The target is a bacterial cytoplasmic protein.

Target sequence: MIVGIIRLRVKLPESHSLKGKRRVVKSLIGQVRSHFNVAISEIALNDVWQRAEIGISAIGNSHPIMNSVLDKIMEFIERTYLVEIIDTDIEIIHMGK

Starting minibinder sequence: DKESDRAIVSLILQNIQQFAKDFPELVKLHDELAELHKKDELTSNQQKAYLKEYLANIPEGQKKLKEAVEAIIRALKFFMRQ

Folding the sequences together gives this model.
């Protein structure tokens, strides 16, 4: 069993209020959750209008498939045009041999 | 930051729930931690301590369950890093 973990920092250049930012981030999270079997939340920068940090966790059984799934999540996020990805930090945890 | 800390706890609860599909023992663990989270009585540090104690009490013969809990703890540590 393999766990894939992403920390994303994103920019929301069109955001002009905390309320507007929260709406966009919730929409993004909902879209990701509906298309991928992942755990996802905004984990930092909650009070910053034009930035968010998003945590994602996925479980799988194959390293190549996990890499593909993580890449597809990132591509999906980009294609929403809701956010610009500034930085990513990724870890894949292999359980057992 | 309190809001960020609660979000990390919530993310890990979702992660535990995903593992519970293959490890039914984790359903009770999830429910206990989720109740504390609902009451605003669980920080990320407390969740980590709870998971480490849970791991320490898993019988040696349940190797795959131990590995799953270790992976959850590592995921929690990853998100707690700034």
């Amino acid at each position: 069993m393999i766990v894939g973990i992403i920390r994303l920092r994103v920019k929301l250049p069109e955001s002009h209020s905390l309320k507007g930012k929260r709406r966009v981030v919730k929409s993004l999270i909902g879209q990701v959750r509906s298309h991928f079997n992942v755990a996802i939340s905004e984990i930092a920068l909650n009070d910053v209008w034009q930035r968010a940090e998003i945590g994602i966790s996925a479980i799988g059984n194959s390293h190549p498939i996990m890499n593909s799934v993580l890449d597809k999540i990132m591509e999906f996020i980009e294609r929403t045009y809701l956010v610009e990805i500034i930085d990513t930090d990724i870890e894949i945890i292999h359980m057992g041999k | 930051d309190k809001e960020s800390d609660r979000a990390i706890v919530s993310l890990i609860l979702q992660n535990i729930q995903q593992f519970a599909k293959d490890f039914p023992e984790l359903v009770k663990l999830h429910d206990e931690l989720a109740e504390l989270h609902k009451k605003d009585e669980l920080t990320s540090n407390q969740q980590k301590a709870y998971l480490k104690e849970y791991l320490a009490n898993i019988p040696e013969g349940q190797k795959k369950l131990k590995e799953a809990v270790e992976a959850i703890i590592r995921a929690l540590k990853f998100f707690m890093r700034q």

All structures and binding outcomes here were predicted by computer, and none was measured experimentally.

## Mutant 1: L11W and F78D

The first mutant paired L11W in the binder's helix 1 with F78D in helix 4, and it badly underperformed the starting design in silico. L11 had rested against target A39, I40, S41 and G55, while F78 had covered target I5, R7, D89 and E91. The mutant could not be placed reliably on the target. Tryptophan may have been too bulky, and aspartate may have been repelled by the target's acidic residues, but their effects could not be separated. The starting design remained the current lead.

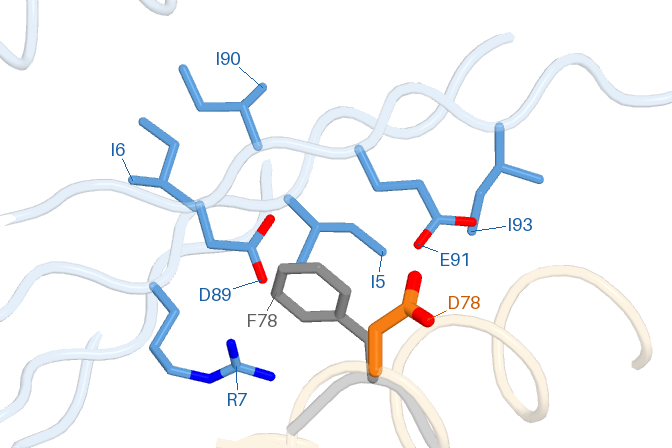
F78D overlaid on the starting pose near target I5, R7, D89 and E91, with the old side chain in gray, the new one in orange and target residues in blue. Here and below, any dashes link polar atoms that lie close in one sampled model; the description keeps to bonds found in a majority of the models.

## Mutant 2: N15L

With N15L in helix 1, the modelled interface improved, and this mutant became the current lead. Asparagine's hydrogen bond to target S57 gave way to a nonpolar contact with target I59. Binder S4 and Q18 also gained hydrogen bonds to target N46 and N37, respectively. Burying an amide means stripping away its water, a cost the original bond may not have repaid.

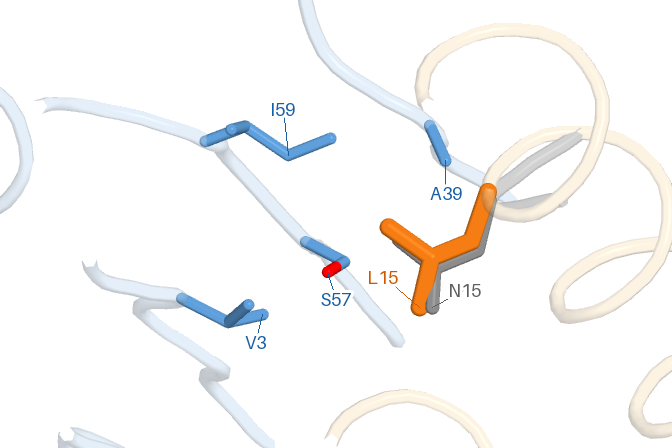
N15L beside target V3, A39, S57 and I59.

## Mutant 3: A75V

A75V, in helix 4, left predicted affinity essentially unchanged and was not kept. Valine touched target I5 just as alanine had, so its extra bulk reached no new partner. Meanwhile, binder F19 lost contact with target V3 and M95.

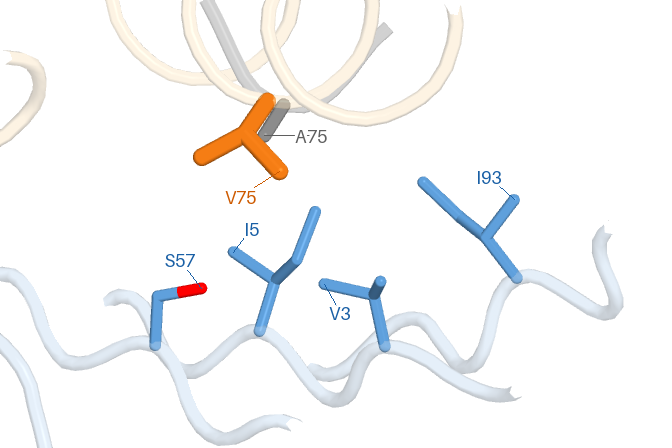
A75V near target V3, I5, S57 and I93.

## Mutant 4: K64I

The helix 4 substitution K64I matched the current lead in silico and was set aside. Lysine had made no lasting contact, and isoleucine only grazed target M95, probably too lightly for its hydrophobic surface to matter.

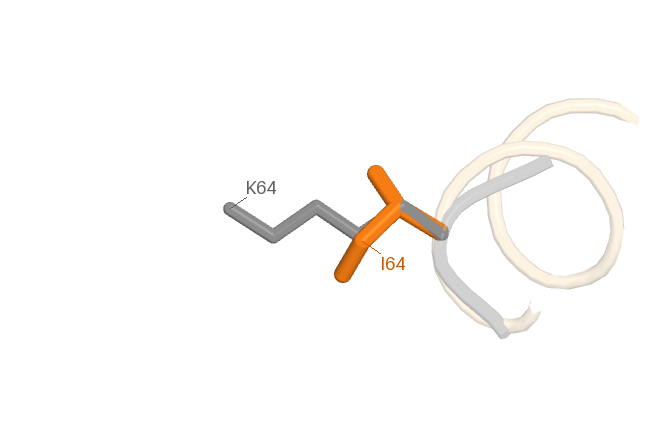
K64I, with no target residue close enough to show.

## Mutant 5: D22Y and A75V

Combining D22Y in helix 1 with A75V was expected to enhance affinity, and both substitutions entered the current lead. Position 22 still lay against target M1, and position 75 against target I5. Elsewhere, binder F79 reached target I6, and binder E3 no longer sat near the like charge of target D47.

Because A75V alone had made little difference, the gain probably came from D22Y or from the pairing. An aromatic ring would offer methionine a broader nonpolar surface than aspartate does.

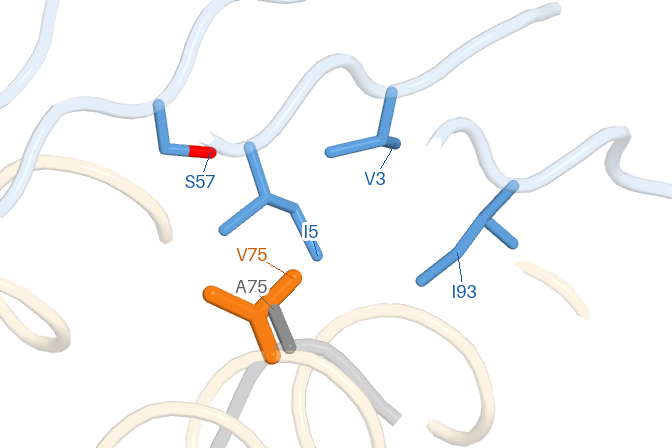
A75V in the double mutant, near target V3, I5, S57 and I93.

## Mutant 6: E35D

E35D made no appreciable difference to the modelled interface and was not retained. It shortened an acidic side chain in helix 2, where neither version engaged the target consistently.

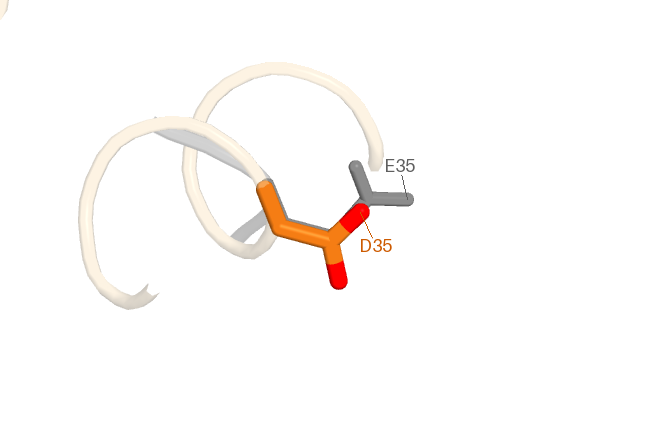
E35D, with no target residue within drawing range.

## Mutant 7: Y22F and A71L

When Y22F in helix 1 was joined by A71L in helix 4, the modelled interface deteriorated, so the current lead stood. Phenylalanine kept the contact with target M1, and leucine extended position 71's reach from target M95 to V3 and I93. Binder V75 also met target V3, and binder Q14 bonded to target R33.

Against those gains, binder R74 lost its salt bridge to target E91, and binder F19 and E67 lost touch with target M95 and G96, respectively. The leucine may have displaced its neighbors, although the missing tyrosine hydroxyl could also have mattered.

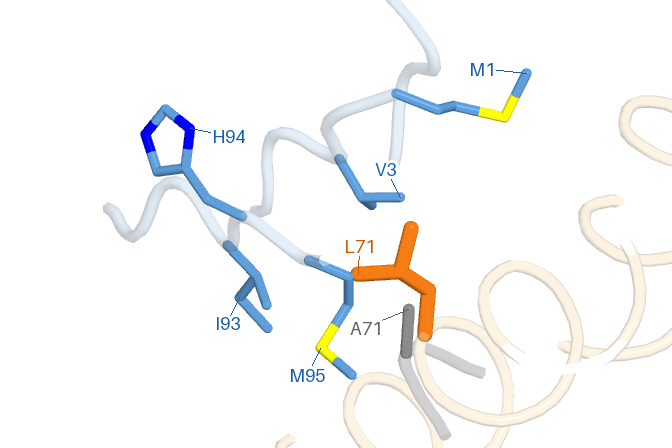
A71L among target M1, V3, I93 and M95.

## Mutant 8: L15A

Trimming helix 1 with L15A had little effect on predicted affinity, and leucine stayed. Alanine gave up target I59 and only brushed target A39 and S57, while binder Q18 lost its hydrogen bond to target N37. This tolerance suggested that N15L had helped more by removing asparagine than by adding bulk.

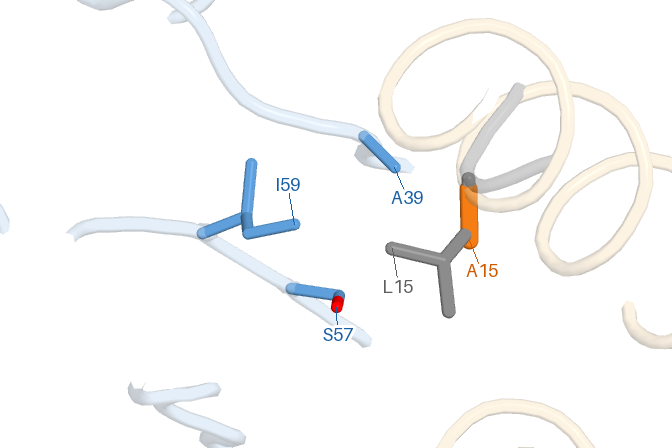
L15A facing target A39, S57 and I59.

## Mutant 9: R81Q

R81Q, in the binder's C-terminal loop, performed on a par with the current lead in silico and was not adopted. Arginine had formed a salt bridge with target D89 while sitting near the positive charge of target R7. Glutamine instead made a backbone hydrogen bond to R7. The lost attraction and the relieved repulsion may have roughly cancelled.

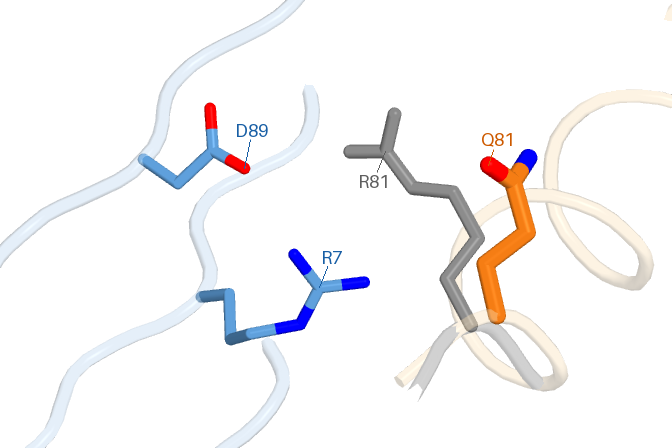
R81Q next to target R7 and D89.

## Mutant 10: Q18L

Q18L, in helix 1, outperformed the current lead by a wide margin in silico and replaced it. Glutamine had hydrogen-bonded to target N37 and touched V38. Leucine settled across target N37, V38, A39 and I59, a mostly nonpolar patch that seemed to reward hydrophobic coverage over a polar bond. Binder Q14 also gained a hydrogen bond to target R33, and binder R81 a salt bridge to target E53.

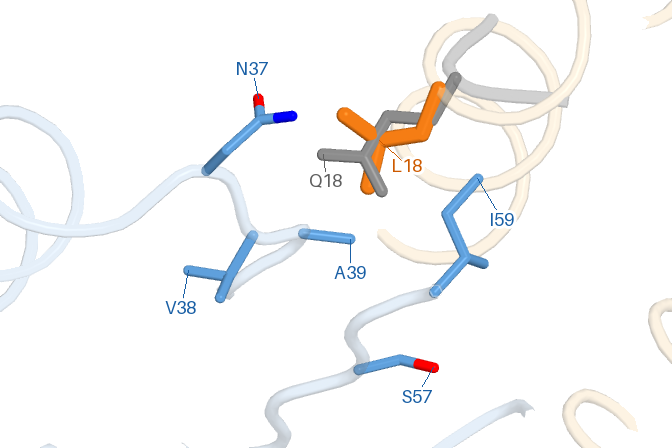
Q18L against target N37, V38, A39 and I59.

## Mutant 11: Q14V and R74Y

Together, Q14V in helix 1 and R74Y in helix 4 were expected to reduce affinity, and neither was kept. Valine still touched target A39 but could not reproduce glutamine's hydrogen bonds to target R33, S41 and the I40 backbone. Tyrosine exchanged the salt bridge to target E91 for a hydrogen bond, kept target I93 and added I5. Either loss of polar bonding could have contributed.

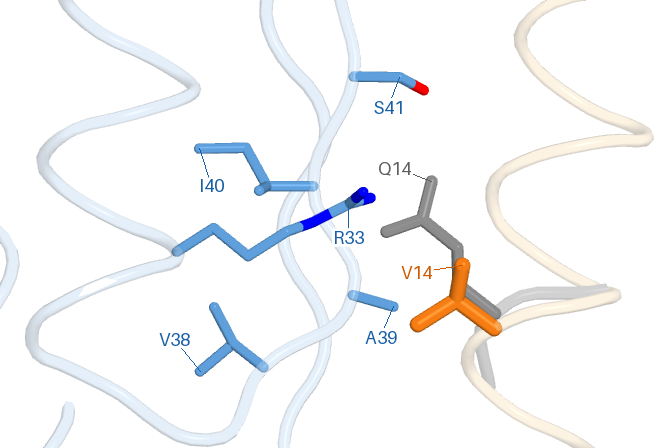
Q14V near target R33, A39, I40 and S41.

## Mutant 12: L11Y

The modelled interface deteriorated sharply with L11Y in helix 1, and the mutant was dropped. Tyrosine kept leucine's partners, added target I56 and hydrogen-bonded to target S57. Along the same helix, however, binder S4 and I8 lost their hold on target I43, and binder Q14 lost its bond to target S41. The larger ring apparently made its own contacts at the expense of how the helix sat.

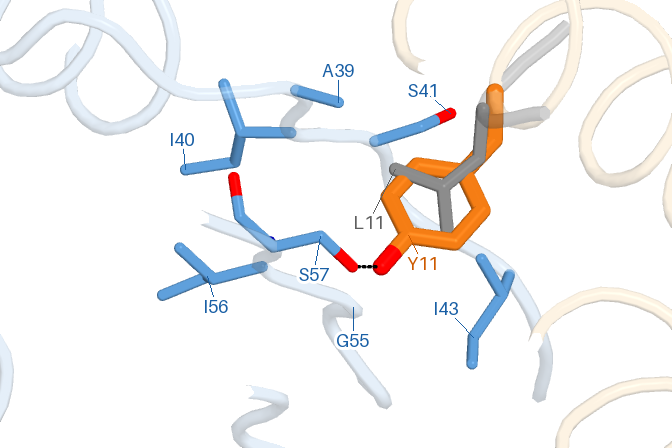
L11Y among target A39, I40, S41, G55, I56 and S57.

## Mutant 13: E67D

Predicted affinity held steady with E67D in helix 4, leaving the current lead in place. The shorter acid still reached target M95 and G96, so side-chain length seemed to matter little. Binder R81 traded its salt bridge to target E53 for a backbone hydrogen bond to target R7.

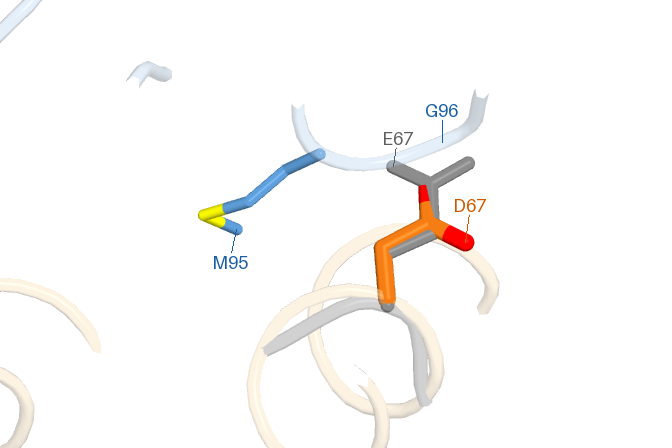
E67D beside target M95 and G96.

## Mutant 14: F79S

F79S, in helix 4, was expected to reduce affinity greatly and was discarded. Phenylalanine had nestled against target I5, I43 and G55, whereas serine merely skimmed target R7. The neighboring binder residue F78 also lost its packing against target R7 and D89. A polar hydroxyl facing a nonpolar patch may have unsettled this end of the helix.

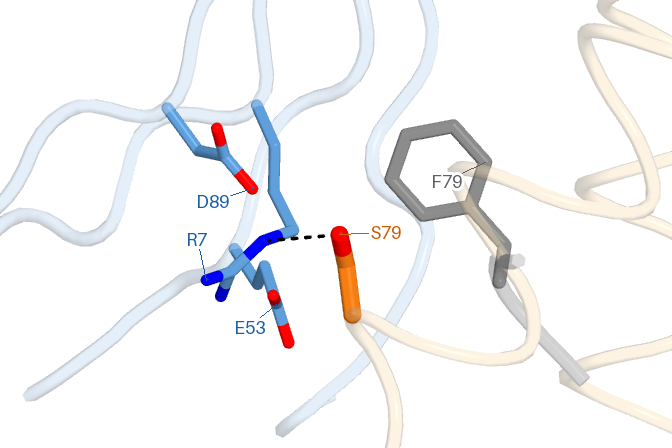
F79S near target R7, E53 and D89, with the previous binder overlaid on the new pose.

## Mutant 15: Q14I

On its own, Q14I in helix 1 severely underperformed in silico, so glutamine stayed. Like valine, isoleucine kept target A39 but forfeited the hydrogen bonds to target R33, S41 and the I40 backbone. Binder L18 and Y22 also slipped off target I59, although binder L15 gained contact there. Glutamine's polar network probably helped hold the helix in position.

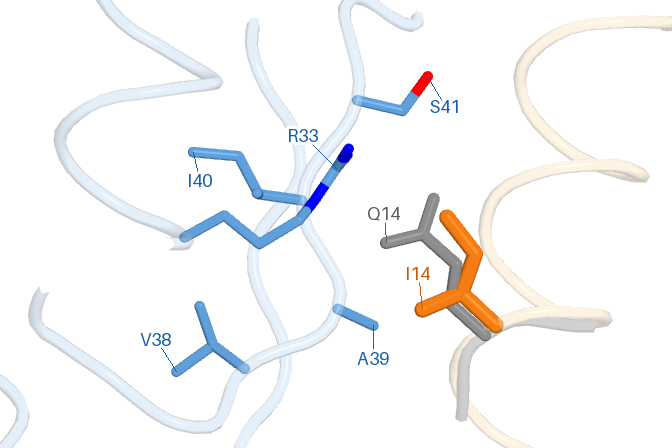
Q14I facing target R33, A39, I40 and S41.

## Mutant 16: S4W and F78Q

With S4W in helix 1 and F78Q in helix 4, the modelled interface deteriorated heavily, and the pair was rejected. Tryptophan lost serine's hydrogen bond to the target I43 backbone and made only glancing contact with I43 and A44. Binder I8 left I43 as well. Q78 kept the backbone bond to target R7 and hydrogen-bonded to target E91, but no longer covered I5, R7 or D89. Either substitution, or both, could have been responsible.

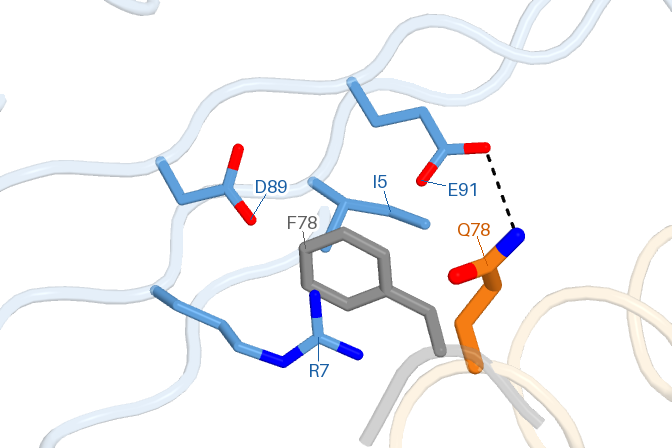
F78Q near target I5, R7, D89 and E91.

## Mutant 17: F79A

F79A, in helix 4, was about level with the current lead in silico and did not replace it. Alanine lost the ring's packing against target I5 and G55 and scarcely reached I43. Loss of the ring alone therefore could not account for F79S. Alanine's nonpolar character and stronger helix preference may have helped, but the contacts did not settle the question.

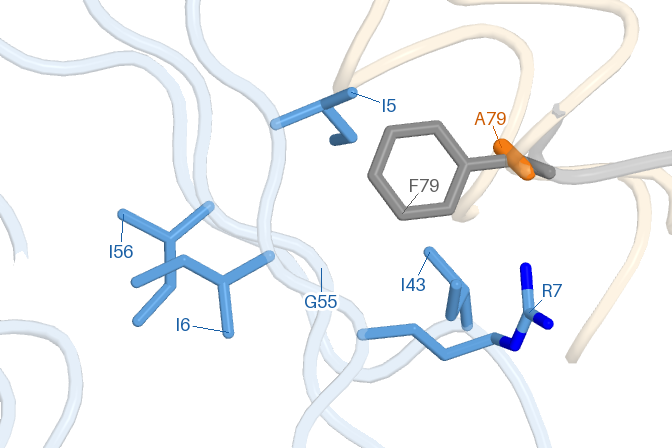
F79A near target I5, I43 and G55.

## Mutant 18: K21M

K21M, in helix 1, brought no real change in predicted affinity and was not carried forward. Lysine had only a faint contact with target N37, and methionine made no persistent one, as might be expected at the rim of an interface.

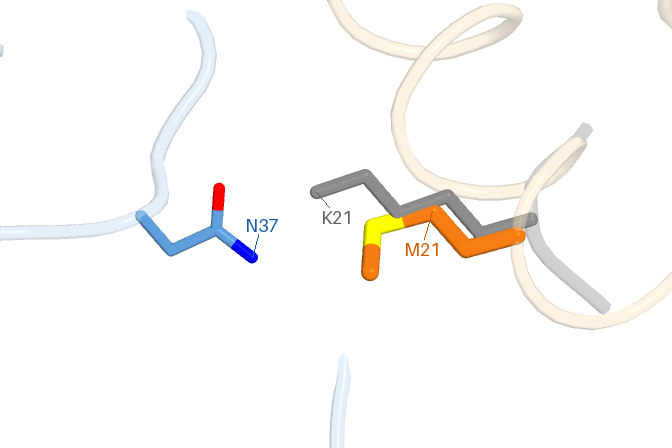
K21M near target N37.

## What the predictions favor

The best design was mutant 10, carrying N15L, Q18L, D22Y and A75V. It far outperformed the starting design in silico, with a confidently modelled interface.

Final sequence: DKESDRAIVSLILQLIQLFAKYFPELVKLHDELAELHKKDELTSNQQKAYLKEYLANIPEGQKKLKEAVEAIIRVLKFFMRQ

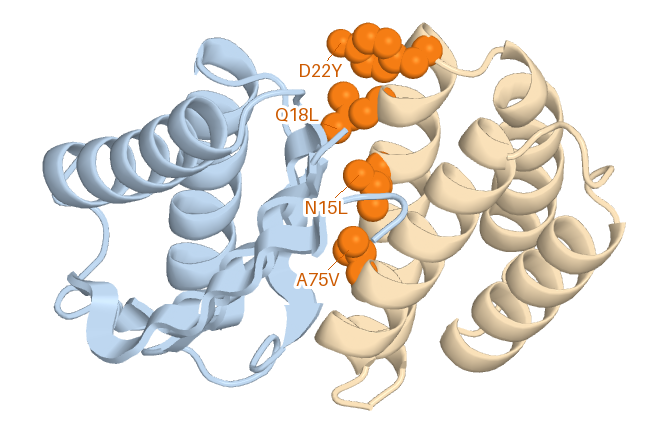
The final complex, with the target in pale blue, the binder in pale orange and the side chains that differ from the start as orange spheres.

The predictions favor a binder that lays helices 1 and 4 across the target's largely hydrophobic strands. On helix 1, they favor leucine at 18 to cover target V38, A39 and I59, leucine at 11 against target A39 to S41 and G55, and glutamine at 14 to bond with target R33, S41 and the I40 backbone. Position 15 can be leucine or alanine, and tyrosine at 22, tested alongside V75, appears to suit target M1.

On helix 4, position 79 accepts phenylalanine or alanine but not serine. Binder F78, R74 and a small residue at 71 look worth keeping, as does S4 on helix 1, although each was changed only in a double mutant. Substitutions at binder 21, 35, 64, 67 and 81 made little difference.

Above all, the predictions argue against an aromatic ring at 11, a branched hydrophobic side chain at 14, and extra bulk that wins local contacts while its neighbors lose theirs.